Engineer: The target is tubulin-specific chaperone A: MDLKRQVKVKTGVVKRLRKELAMYEQEKIQNDKRVEDMKASGADTYDVRQAERVADESAMMIPDCKVRFEAAIVDLQNLTDAEKENEEINGTEEFKLALEALEG

The starting nanobody, numbered sequentially like the target, is: EVQLLESGGGEVQPGGSLRLSCAASGFTFGLWTLSWYRQAPGKQREWVSEIDVDSITFYAESVKGRFTISRDNAKNTLYLQMSSLRAEDTAVYYCAKLDLGPGGEIYEHWGQGTLVTVKP

Analyst: All structures and outcomes here are computed predictions, with no experimental confirmation.

Engineer: Binder Trp32 rests against target Arg16, and Ile106 against target Met1 and Val9. Can you tell me whether W32Y with I106L improves affinity?

Analyst: No, predicted affinity is steady, so the parent stays. Tyr32 keeps Arg16, while Leu106 retains only Val9, suggesting the Met1 contact matters little.

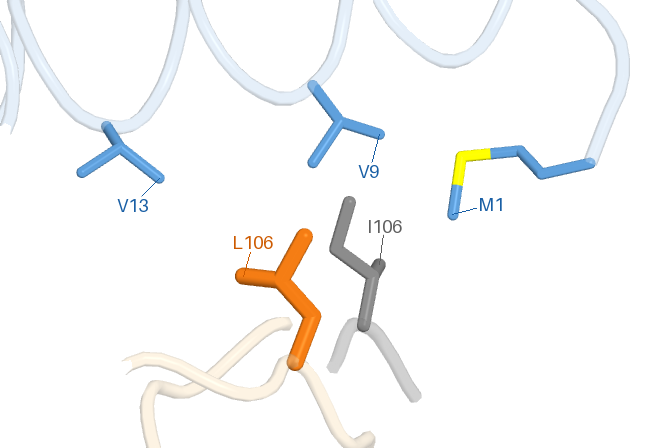
I106L near target Met1, Val9 and Val13, with the old side chain gray, the new orange and target residues blue. Only one of the repeated predictions is pictured each time, with dashes for its possible hydrogen bonds; the text goes by what most predictions agree on, which may be fewer bonds.

Engineer: Is W32Y alone, at that Arg16 contact, stronger or weaker than the parent?

Analyst: Neither; it is predicted to bind equivalently. Either aromatic ring can apparently lie against the arginine.

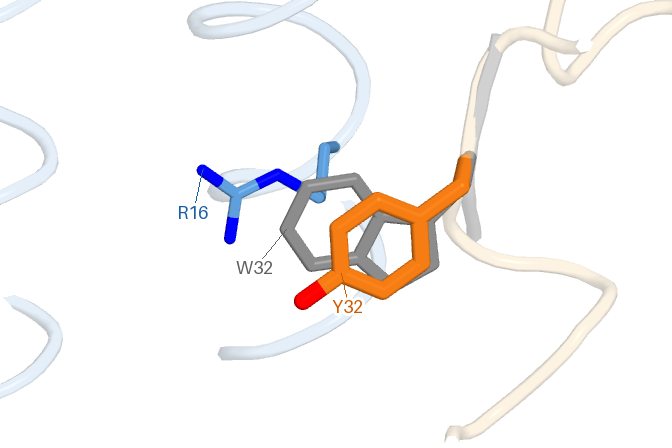
W32Y beside target Arg16.

Engineer: Binder Glu50 touches target Lys8, and Leu100 touches target Val13. Would E50A with L100V hurt the grip?

Analyst: Yes, modelled binding weakens. Val100 still reaches Val13, but Ala50 loses Lys8. Removing an acid beside lysine may be the cost, though neither mutation is isolated.

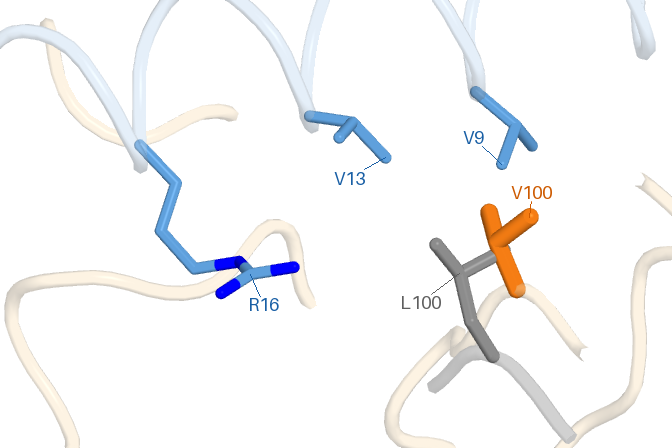
L100V with target Val9, Val13 and Arg16.

Engineer: Binder Leu31 lies against target Arg16, Lys19 and Glu20, while Asp52 salt-bridges target Lys15. Should I worry about L31I with D52P?

Analyst: Yes, predicted binding is far worse, and no reliable pose emerges. Proline removes a charge and restricts the backbone, but isoleucine's branching could also contribute.

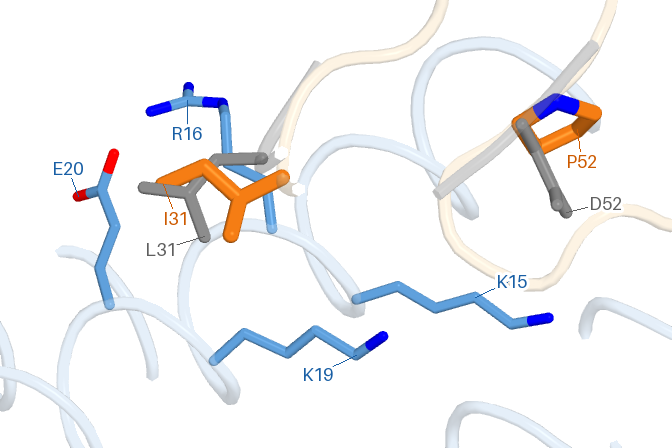
L31I and D52P with target Lys15, Arg16, Lys19 and Glu20.

Engineer: Binder Phe58 contacts target Lys8, Glu94 and Leu97, while Leu98 grazes target Arg5 and Val9. Could F58M with L98V tighten the hold?

Analyst: Yes, the predicted hold is tighter, and this candidate becomes the parent. Met58 meets target Lys8, Glu93 and Glu94, Val98 settles against Val9, and binder Val53 gains a backbone hydrogen bond to target Lys19. Flexible methionine and compact valine may together fit the helical surface better.

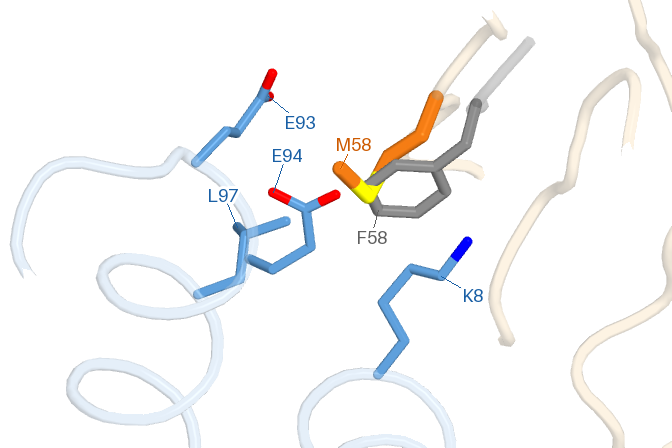
F58M with target Lys8, Glu93, Glu94 and Leu97.

Engineer: Gly30 and Ser35, in the binder's CDR1, make no steady target contact. Does G30E with S35E improve affinity?

Analyst: Yes, computed affinity improves, and both carry forward. Neither glutamate makes a steady contact, so direct interactions don't explain it. Added negative charge may suit this lysine- and arginine-rich face.

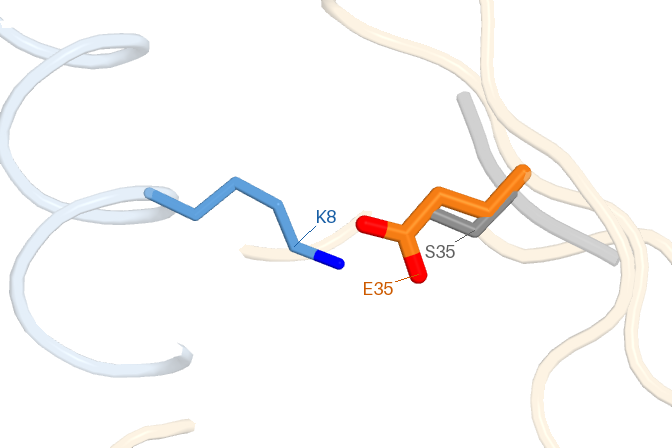
S35E with target Lys8.

Engineer: Binder Val53 touches target Lys15 and Lys19, and Met58 touches target Glu93 and Glu94. Is V53A with M58Y stronger or weaker?

Analyst: Weaker, by prediction. Ala53 keeps only Lys19, and Tyr58 trades both glutamates for target Leu97. Lost packing at either position could be responsible.

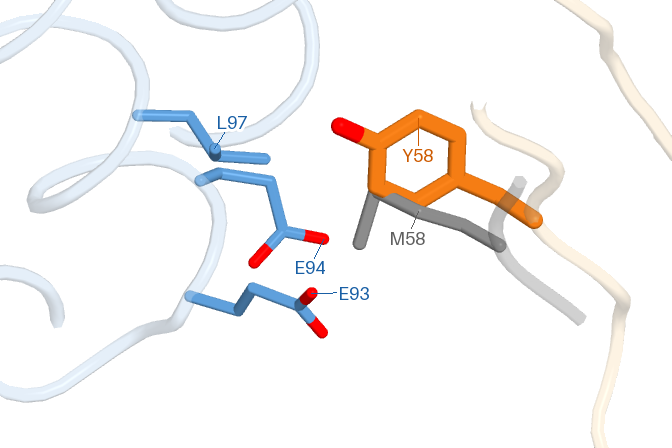
M58Y with target Glu93, Glu94 and Leu97.

Engineer: Binder Leu31 meets target Arg16, Lys19 and Glu20, and Asp54 pairs with target Lys15 and Lys19. Would L31R with D54R hurt the grip?

Analyst: Yes, predicted binding weakens sharply, leaving no trustworthy pose. The target's basic helix probably repels the added arginines.

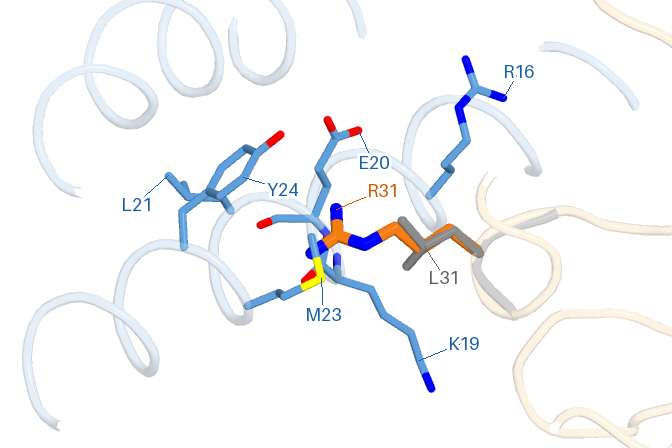
L31R, laid onto the parent's pose, with target Arg16, Lys19, Glu20 and their neighbours.

Engineer: Binder Glu35 has no steady partner, while Asp52 bridges to target Lys15. I'm worried E35I with D52G might wreck binding. Should I be?

Analyst: Yes, it is predicted to worsen greatly. Ile35 only brushes target Arg5, Gly52 loses contact, and binder Asp54 loses its bridge to target Lys19. Removing two acids likely reduces attraction, and glycine may loosen CDR2.

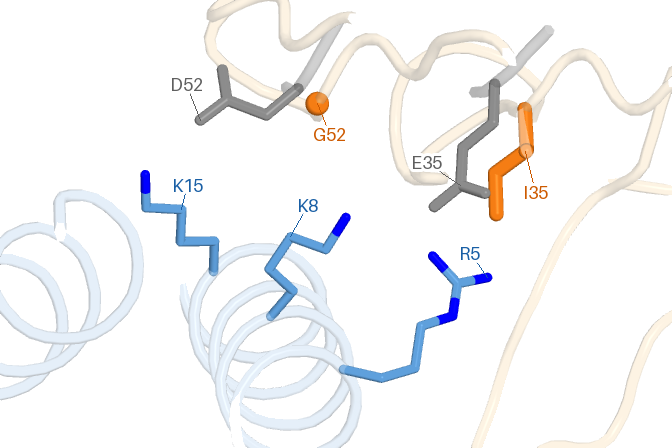
D52G and E35I with target Arg5, Lys8 and Lys15.

Engineer: Binder Thr33 skims target Gly12, and Val53 touches target Lys15 and Lys19. Could T33M with V53L give a tighter hold?

Analyst: No, the modelled hold stays similar, so neither is kept. Met33 reaches target Val9, while Leu53 touches only Lys15. Gains and losses may cancel.

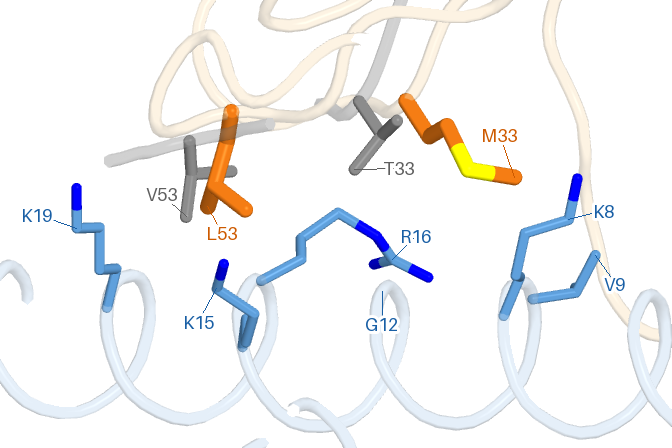
V53L and T33M with target Val9, Gly12, Lys15, Lys19 and nearby residues.

Engineer: Binder Trp32 sits on target Arg16, and Glu35 still lacks a steady contact. Does W32Y with E35Y improve affinity?

Analyst: No, predicted affinity drops. Tyr32 keeps Arg16, and Tyr35 just grazes target Val9. Since W32Y alone is neutral in the starting design, replacing the acid is the likelier cause.

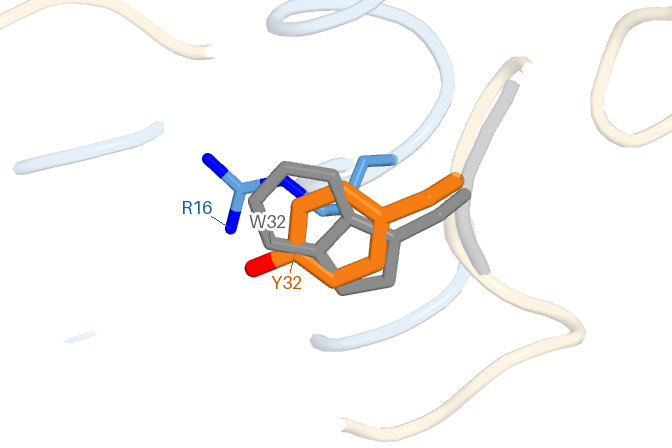
W32Y with target Arg16.

Engineer: Binder Ile106 contacts target Arg5, Gln6 and Val9. Is I106P, combined with W32Y at the Arg16 contact, stronger or weaker?

Analyst: It is predicted to be weaker, and the pose shifts. Tyr32 adds a hydrogen bond to Arg16, but Pro106 keeps only Val9, which binder Val98 and Leu100 both lose. Proline may distort CDR3.

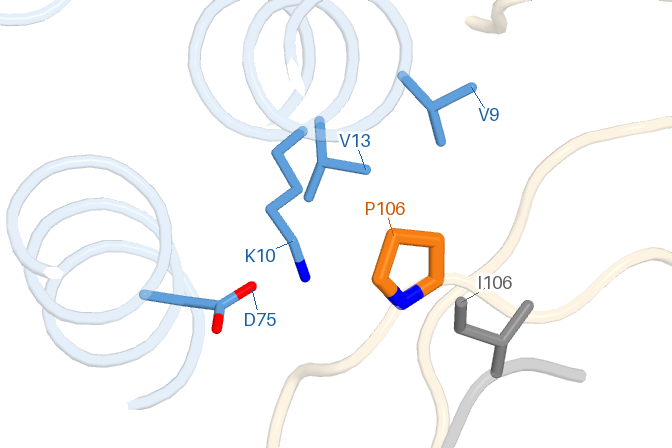
I106P, with the parent laid onto the new pose, near target Val9, Lys10, Val13 and Asp75.

Engineer: Binder Asp52 pairs with target Lys15, and Val53 leans on that lysine and Lys19. Would D52R with V53I hurt the grip?

Analyst: Yes, computed binding is far weaker, with no dependable pose. Charge reversal beside lysine is the likely cause. Every candidate replacing Asp52 fares far worse, though each carries a second mutation.

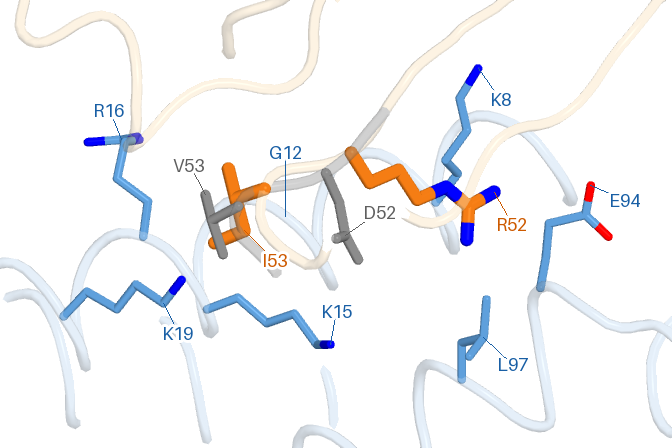
V53I and D52R with target residues including Lys8, Lys15, Arg16 and Lys19.

Engineer: Should I worry about V53L alone, where valine touches target Lys15 and Lys19?

Analyst: No, it is predicted to enhance binding and becomes the parent. Leu53 touches both lysines. Binder Asp52 switches its bridge from target Lys15 to Lys8, Ile56 gains a backbone hydrogen bond to Lys8, and Trp47 meets target Arg5, although Asp54 loses its Lys19 bridge. The longer side chain may reseat CDR2, a benefit that T33M apparently offsets.

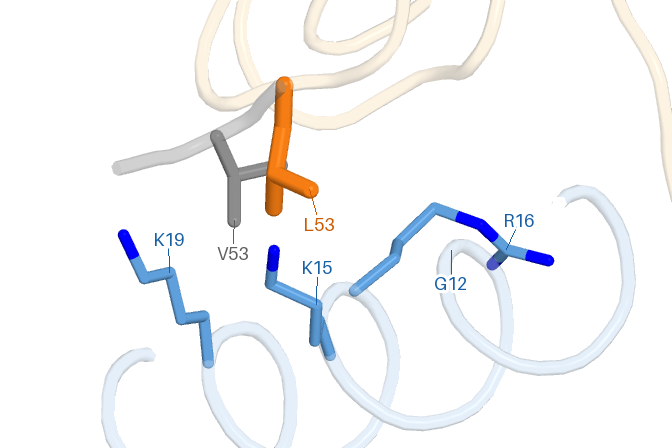
V53L with target Gly12, Lys15, Arg16 and Lys19.

Engineer: In the binder's CDR3, Asp99 salt-bridges target Arg16, and Gly104 brushes target Lys10 and Asp75. Could D99Y with G104W tighten the hold?

Analyst: No, the predicted hold is looser. Trp104 lies against target Ala71, Ala72 and Asp75, but Tyr99 has no steady partner. The new packing seemingly cannot repay the lost salt bridge.

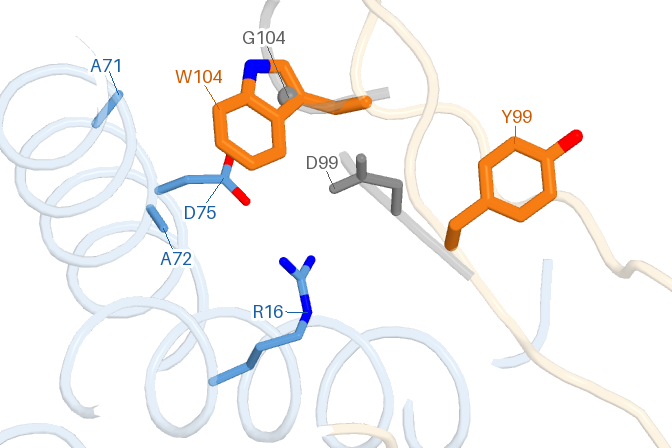
G104W and D99Y with target Arg16, Ala71, Ala72 and Asp75.

Engineer: Binder Ile56 makes a backbone hydrogen bond to target Lys8. Does I56L improve affinity?

Analyst: No, modelled affinity is steady, and the parent stays. Leu56 keeps the bond, which probably depends little on the side chain.

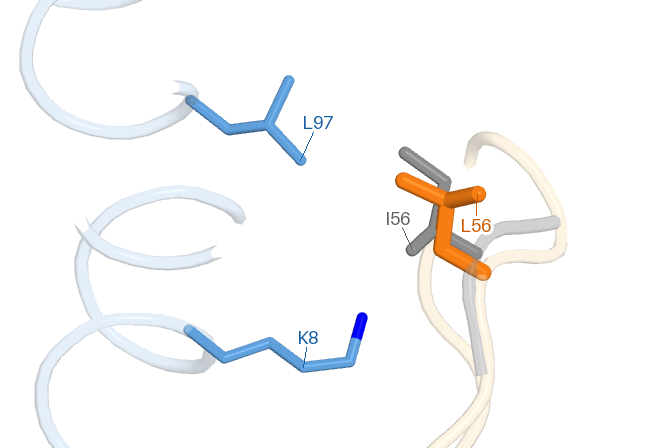
I56L with target Lys8 and Leu97.

Engineer: Which candidate is best overall?

Analyst: The one carrying G30E, S35E, V53L, F58M and L98V, predicted to bind far better than the start, with a confidently modelled interface: EVQLLESGGGEVQPGGSLRLSCAASGFTFELWTLEWYRQAPGKQREWVSEIDLDSITMYAESVKGRFTISRDNAKNTLYLQMSSLRAEDTAVYYCAKVDLGPGGEIYEHWGQGTLVTVKP

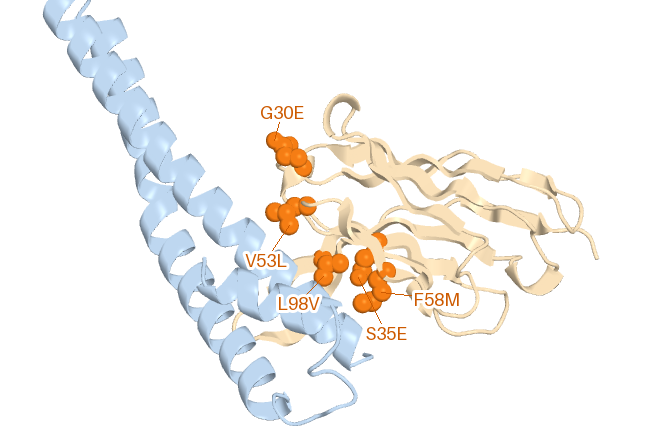
The final complex, with the target pale blue, the binder pale orange and side chains that differ from the start as orange spheres.

Engineer: What does this target want from a binder?

Analyst: The predictions favor acids facing its basic helix: binder Glu35, Glu50 and Glu108 at target Arg5, Glu50 and Asp52 at target Lys8, Asp54 at target Lys15, and Asp99 at target Arg16. Framework Tyr37 and Trp47 also hold Arg5.

Around those charges, they favor aliphatic packing: binder Leu31 and Leu53 along target Lys15, Arg16 and Lys19, flexible Met58 near target Lys8 and Glu94, and Val98, Leu100 and Ile106 over target Val9 and Val13. Binder position 32 accepts tryptophan or tyrosine, and 56 and 106 accept isoleucine or leucine.

Judging from paired mutations, the predictions disfavor removing the binder's acids, adding arginine opposite the basic helix, shrinking position 53, and placing proline at 52 or 106.